# Reworking a minibinder against an Acidimicrobiales transcriptional regulator

The starting design is a 94-residue helical minibinder, set against an arginine-rich face of a transcriptional regulator from Acidimicrobiales.

Target: MTLPTVLMSVRSPHVERLLSGEKTVELRRRRWRVPDGSSVLLYGSRKERAIVGSLVVKATTDGSPTAIWNAHGRASGLTRSEFRRYFDGAENAVAIEVCDVRSLEDPLTLDELRRRNPRFHVPQSYRFVPPDELAIVLNGERAQLLP

Starting design: MLSLEEGLKELLEKAPSYKEALEKGDKEAIDDFIETHPPLANRFAKELDVSDEVLDRVFGDENFDEIKDAELYKFIVEKAEYMLKVVEEIKANQ

Here is the predicted structure of the unmutated complex.
Amino acid sequence: MTLPTVLMSVRSPHVERLLSGEKTVELRRRRWRVPDGSSVLLYGSRKERAIVGSLVVKATTDGSPTAIWNAHGRASGLTRSEFRRYFDGAENAVAIEVCDVRSLEDPLTLDELRRRNPRFHVPQSYRFVPPDELAIVLNGERAQLLP
Amino acid sequence: MLSLEEGLKELLEKAPSYKEALEKGDKEAIDDFIETHPPLANRFAKELDVSDEVLDRVFGDENFDEIKDAELYKFIVEKAEYMLKVVEEIKANQ
Repeated sequence: MTLPTVLMSVRSPHVERLLSGEKTVELRRRRWRVPDGSSVLLYGSRKERAIVGSLVVKATTDGSPTAIWNAHGRASGLTRSEFRRYFDGAENAVAIEVCDVRSLEDPLTLDELRRRNPRFHVPQSYRFVPPDELAIVLNGERAQLLP
Repeated sequence: MLSLEEGLKELLEKAPSYKEALEKGDKEAIDDFIETHPPLANRFAKELDVSDEVLDRVFGDENFDEIKDAELYKFIVEKAEYMLKVVEEIKANQ
């Protein structure tokens, strides 16, 4: 019926690589409960501190770090060394293939998000965005970010 | 449905059992422990009228996907303890 909208934290350089299309797979250590086809708002953490764009979840694969590297490592935009460091000590990896990447012309900053919704909070990894919150925080930006 | 305060107390009461799961490498229990936190944190942000500083303390730039398994217990417990402290302070000042 209606797929959720997700707000997902991604930091540099990975967020830039997603926006450029250089990276078409997002890698995670933790269980991913977002249905394929869901829209994802990209929150650039630390440096950007803003919603910078969006994408759509195409497909999700779980496996060992080795299996995920073999299948998806090239599309992740990571070097082998970066991948090994990121998954050091991990027994599982999640590969999230993405499509329909969109960039906001003007990033929607945390200050502006909080001005629109004083209770807005940054996801600690990702969070679902309820439709009523979405309507509040995405004023004119909805047409740029969501299908 | 438990109140936010009751939910935070329940998380903290159960937290030691997750610490043992981390030591044993029980990946399903670890993922379940991580997933106890966001619903409570989201409720904290939605139900309480707290300052940006309080929100930043709970929802800083730290990312669960970047926290090593050995650090998860401390990370989650400390944030839950902080949220509970804020809830209790609000109740005390009613």

Binder helix 2 runs past target R30, R31, R33 and H121, while helix 3 meets target R114. The following loop lies along target Q124 and reaches target R11 and R28. Every structure and binding outcome here is computed, and none is measured.

## E66A

E66A is a large predicted loss for binding. Binder loop residue E66 forms a salt bridge with target R11, and with alanine there the binder has no reliable placement. The acid probably helps anchor the loop.

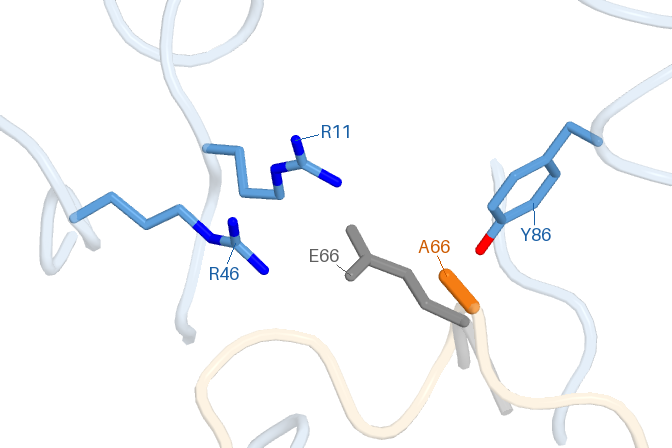
E66A near target R11, R46 and Y86, with the old side chain gray, the new one orange and target residues blue. Here and below, any dashes link polar atoms that lie close in one sampled model; some don't hold up in repeat predictions, and the text doesn't count them.

## F59L

The F59L variant is dropped, as it is predicted to bind far worse. Loop residue F59 rests against target H121 and Q124, and leucine leaves the docking uncertain. A broad, flat ring may suit this patch better than a branched chain.

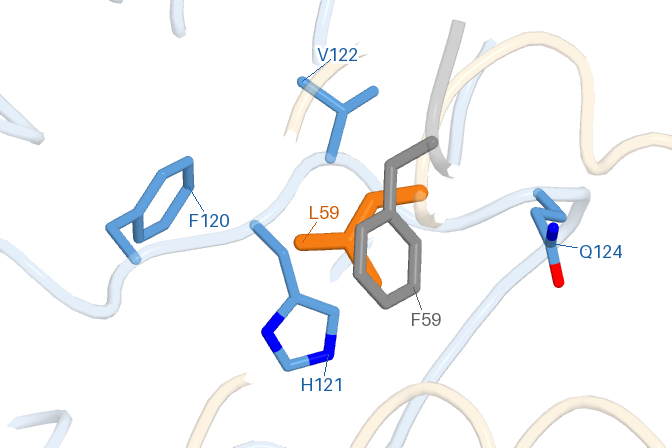
F59L, overlaid on the earlier pose, with target H121 and Q124.

## D31E + F59L + D69W

This binder is expected to bind far more weakly than the current lead, and no dependable complex emerges. The swaps lengthen a helix 2 acid beside target R31 and remove the helix 4 acid paired with target R30. F59L is already costly alone, so the other swaps cannot be judged.

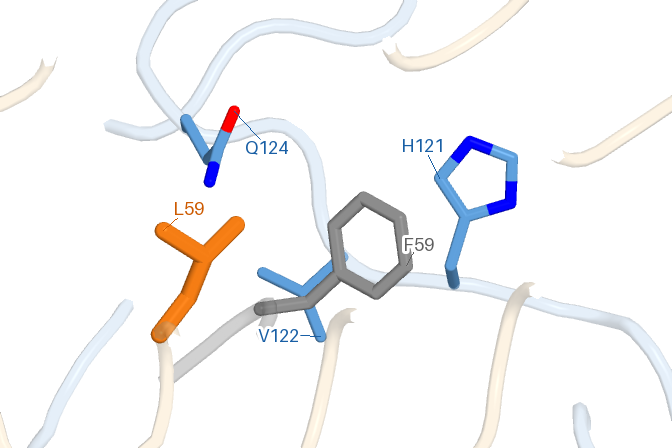
F59L, overlaid on the earlier pose, with target H121, V122 and Q124.

## N42D

Built from the current lead, the N42D variant is the stronger predicted binder and takes its place. On helix 2, both asparagine and aspartate touch and hydrogen-bond to target H121. With that contact unchanged, the benefit may come from adding negative charge near a basic surface.

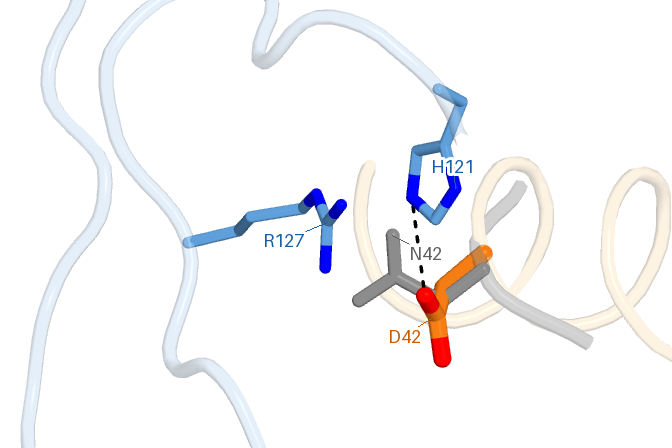
N42D with target H121 and R127.

## D56E + D65G + K68N

For D56E + D65G + K68N, the model expects binding to fall sharply. In the current lead, binder D56, D65 and K68 form salt bridges with target R114, R28 and D88, respectively. Lengthening the first and neutralizing the others leaves no settled pose, though the blame cannot be divided.

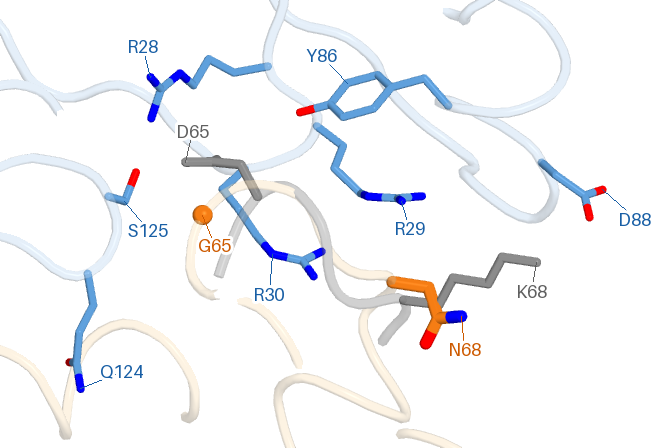
D65G and K68N, overlaid on the earlier pose, with target residues including R28, Y86 and D88.

## K27R + L55Q + V58A

This combination is a predicted loss for binding. Binder R27 brings positive charge close to target R30. On helix 3, Q55 only grazes the target, as leucine did, and A58 lacks valine's backbone hydrogen bond to target Q124. Binder D61 also slips off target R46, and any of these could contribute.

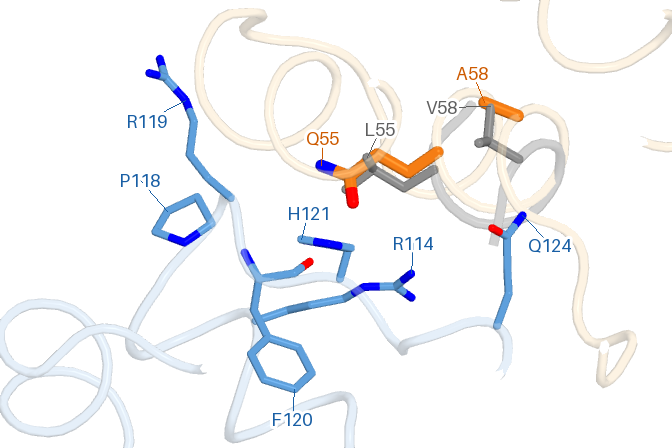
L55Q and V58A with target R114, P118, F120 and Q124 among the residues drawn.

## A70M

The A70M variant is predicted to bind worse and is set aside. Neither side chain at this helix 4 position holds a contact with the target. Backbone hydrogen bonds from binder F64 to target R30 and binder D65 to target R29 disappear, suggesting an indirect effect on the loop.

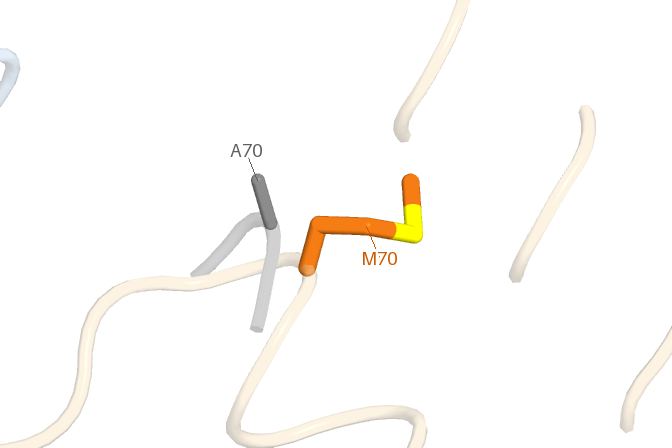
A70M, with no target residue close enough to draw.

## D31R + L48F + E66Q

This binder should, by prediction, bind far more weakly than the current lead, and its position on the target is unresolved. D31R puts a positive charge beside target R31, while L48F enlarges a residue skimming target R119. E66Q removes the charge that pairs with target R11 and R46 in the current lead. That fits step E66A, but the swap is not isolated.

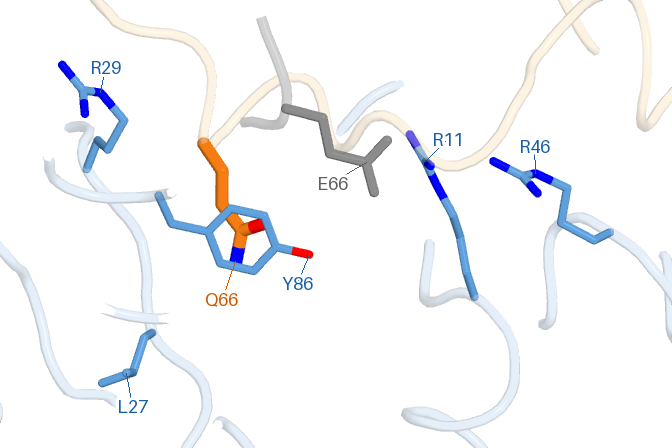
E66Q with target residues including R11 and R46.

## D61A

Made from the current lead, D61A is the weaker predicted binder. This loop position still leans on target R46 and even gains a backbone hydrogen bond to it. Losing an acid among arginines may outweigh that bond.

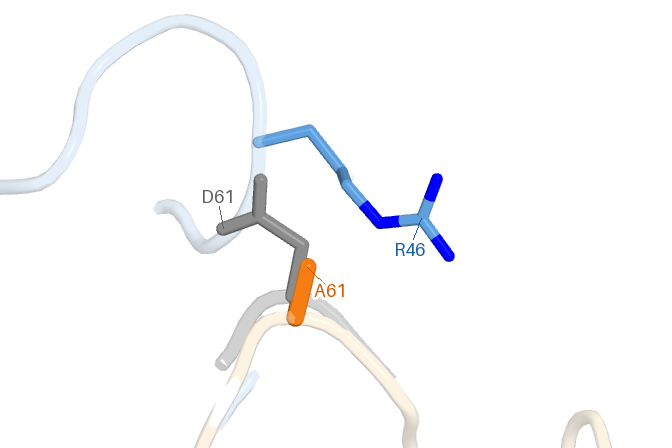
D61A with target R46.

## D65N

For D65N, the model expects binding to fall. Asparagine keeps this loop residue's hydrogen bonds to target R29, Y86 and S125, but loses the salt bridge with target R28. Elsewhere, binder N63 gains a bond to target S9, while contacts from binder D52 and F64 to target R114 and R30 lapse. The side chains are so alike in shape that charge is the likely difference.

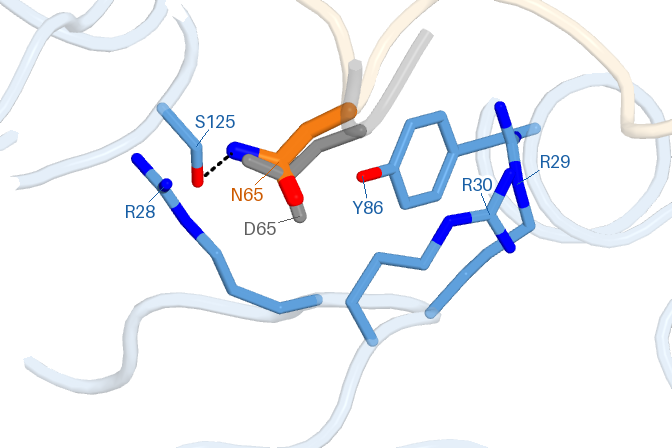
D65N with target residues including R28, Y86 and S125.

## E28D + E35D + E66L

These swaps are a large predicted loss, with no convincing bound arrangement. They shorten helix 2 acids near target R31, including E35, which also pairs with target R33. Leucine meanwhile replaces the acid facing target R11. That last change could be enough, although its share is unknown.

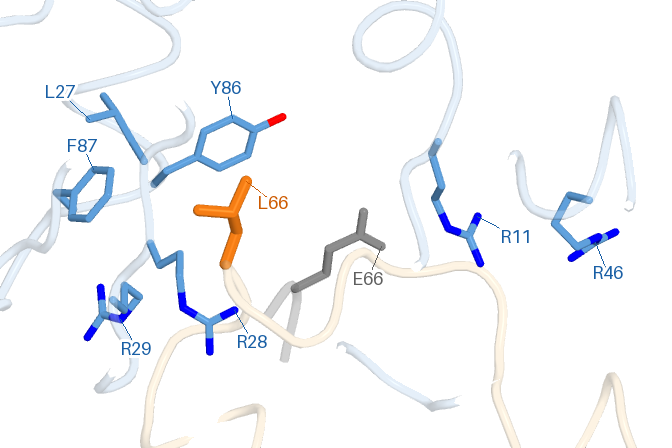
E66L with target residues including R11, R29 and R46.

## A41N + K46Y + D52E

This variant is dropped for worse predicted binding. On helix 2, N41 gains a hydrogen bond to target Q124, and Y46 adds bonds to target R127 and E133. Binder E52 stays against target R114. However, binder H37 and F59 lose contacts with target Q124, and binder D65 loses its bond to target R29, so the new interactions may displace better ones.

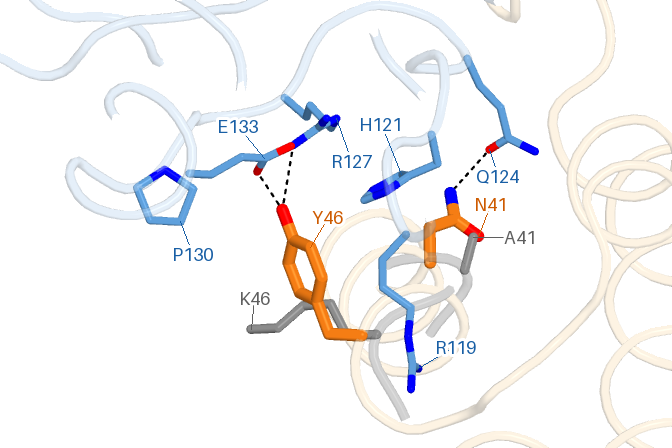
K46Y and A41N with target residues including Q124, R127 and E133.

## L55F

With L55F, the binder is expected to bind far more weakly than the current lead. Leucine on helix 3 only brushes the target, whereas phenylalanine presses against target F120 and H121. Binder D52, F59 and D65 lose contacts with target R114, Q124 and R29, respectively. The ring may wedge its neighbours out of position.

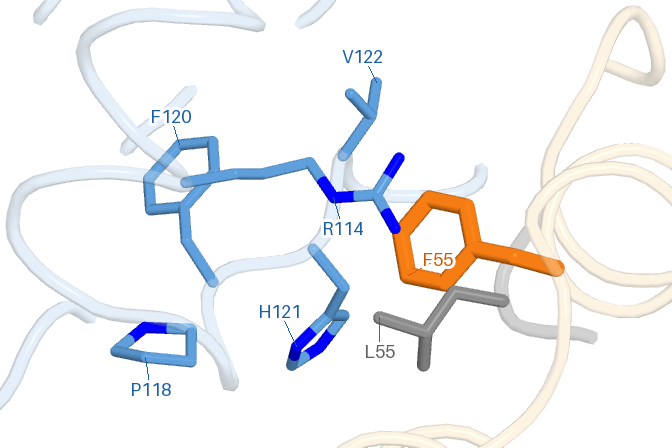
L55F with target residues including R114, F120 and H121.

## D31L + K46R + F59M

Built on the current lead, this is a much weaker predicted binder, with no trustworthy pose. It removes the acid beside target R31, enlarges a basic residue near target R119, and takes away the ring against target H121 and Q124. The result echoes F59L without singling out methionine.

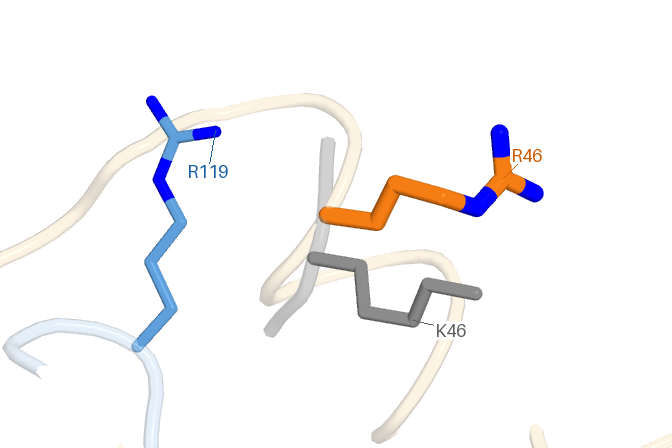
K46R, overlaid on the earlier pose, with target R119.

## P38F + E66D + E81K

For this set, the model expects binding to rise, and it becomes the current lead. On helix 2, F38 reaches target S125, where proline had no lasting contact. Binder D66 keeps the salt bridge to target R11 but gives up the one to target R46, and position 81 on helix 4 stays out of contact. No swap can be credited alone, but a shorter acid is tolerated at 66 in this company.

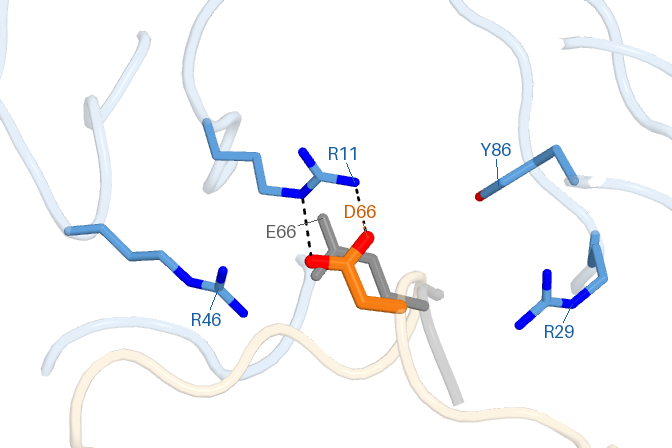
E66D with target R11, R29, R46 and Y86.

## A41M + D65Y + I67L

This combination is a large predicted loss. Binder M41 settles against target Q124, while binder H37 loses its hydrogen bond there. Binder Y65 gives up the salt bridge to target R28 and the hydrogen bonds to target R29 and S125, and binder L67 also loses a backbone bond to target R29. The missing charge fits D65N, though added bulk may contribute too.

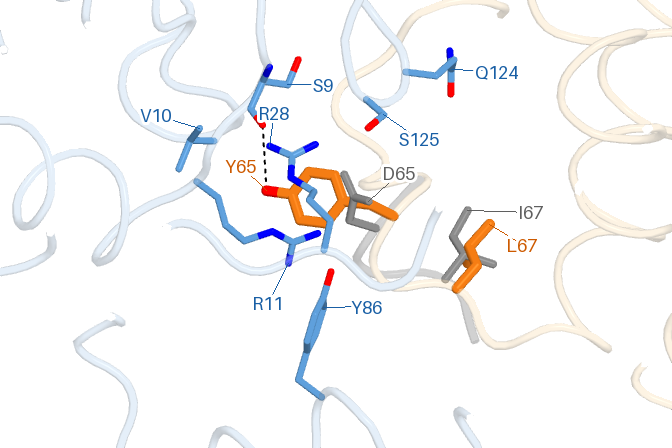
D65Y and I67L with target residues including R28, Y86 and S125.

## D49G + D52S + A70M

This variant is a keeper, predicted to bind better, and becomes the current lead. Binder loop position 49 still skims target R119, S52 touches target R114 as aspartate did, and M70 has no stable target contact. Binder K27 shifts from target N92 to E91, while binder D31 loses a salt bridge to target R31 and binder D42 loses some contact with target H121. These contacts do not explain the gain. A70M was unfavorable alone, so its companions may offset it or alter its effect.

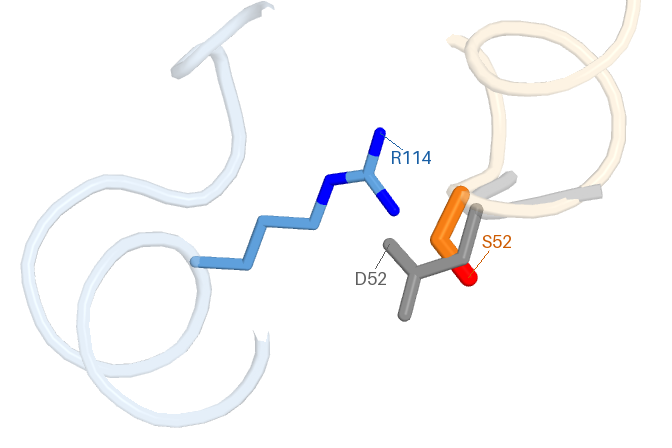
D52S with target R114.

## The final design

The best design carries P38F + N42D + D49G + D52S + E66D + A70M + E81K. It is predicted to bind far better than the start, with a well-defined modelled interface.

Final design: MLSLEEGLKELLEKAPSYKEALEKGDKEAIDDFIETHFPLADRFAKELGVSSEVLDRVFGDENFDDIKDMELYKFIVEKAKYMLKVVEEIKANQ

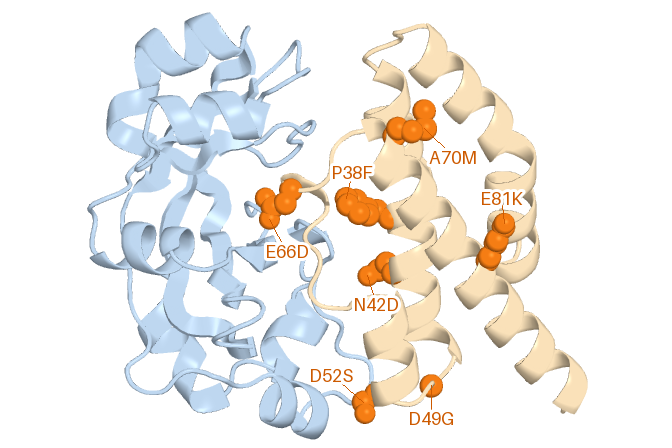
The final complex, with the target pale blue, the binder pale orange and side chains that differ from the start as orange spheres.

## What this target wants

The predictions favor well-placed acids, especially in the binder's loop: aspartate at 65 for target R28, either acid at 66 for target R11, and aspartate at 61 near target R46 and R49. They also favor aspartate at binder 42 beside target H121, and phenylalanine at binder 59 against target H121 and Q124.

Binder E28, D32 and E35 pair with target R31, D56 with target R114, and D69 with target R29 and R30, though none is tested alone. Not every acid appears necessary, since the best design does without those at 49 and 52.

The predictions argue against neutralizing binder positions 61, 65 or 66, removing the ring at 59, or adding one at 55. Positive charge near target R30 and R31 also looks unfavorable, on evidence from combined swaps only. New contacts tend not to help when they come at the expense of the loop's existing hold on target R28, R29 and Q124.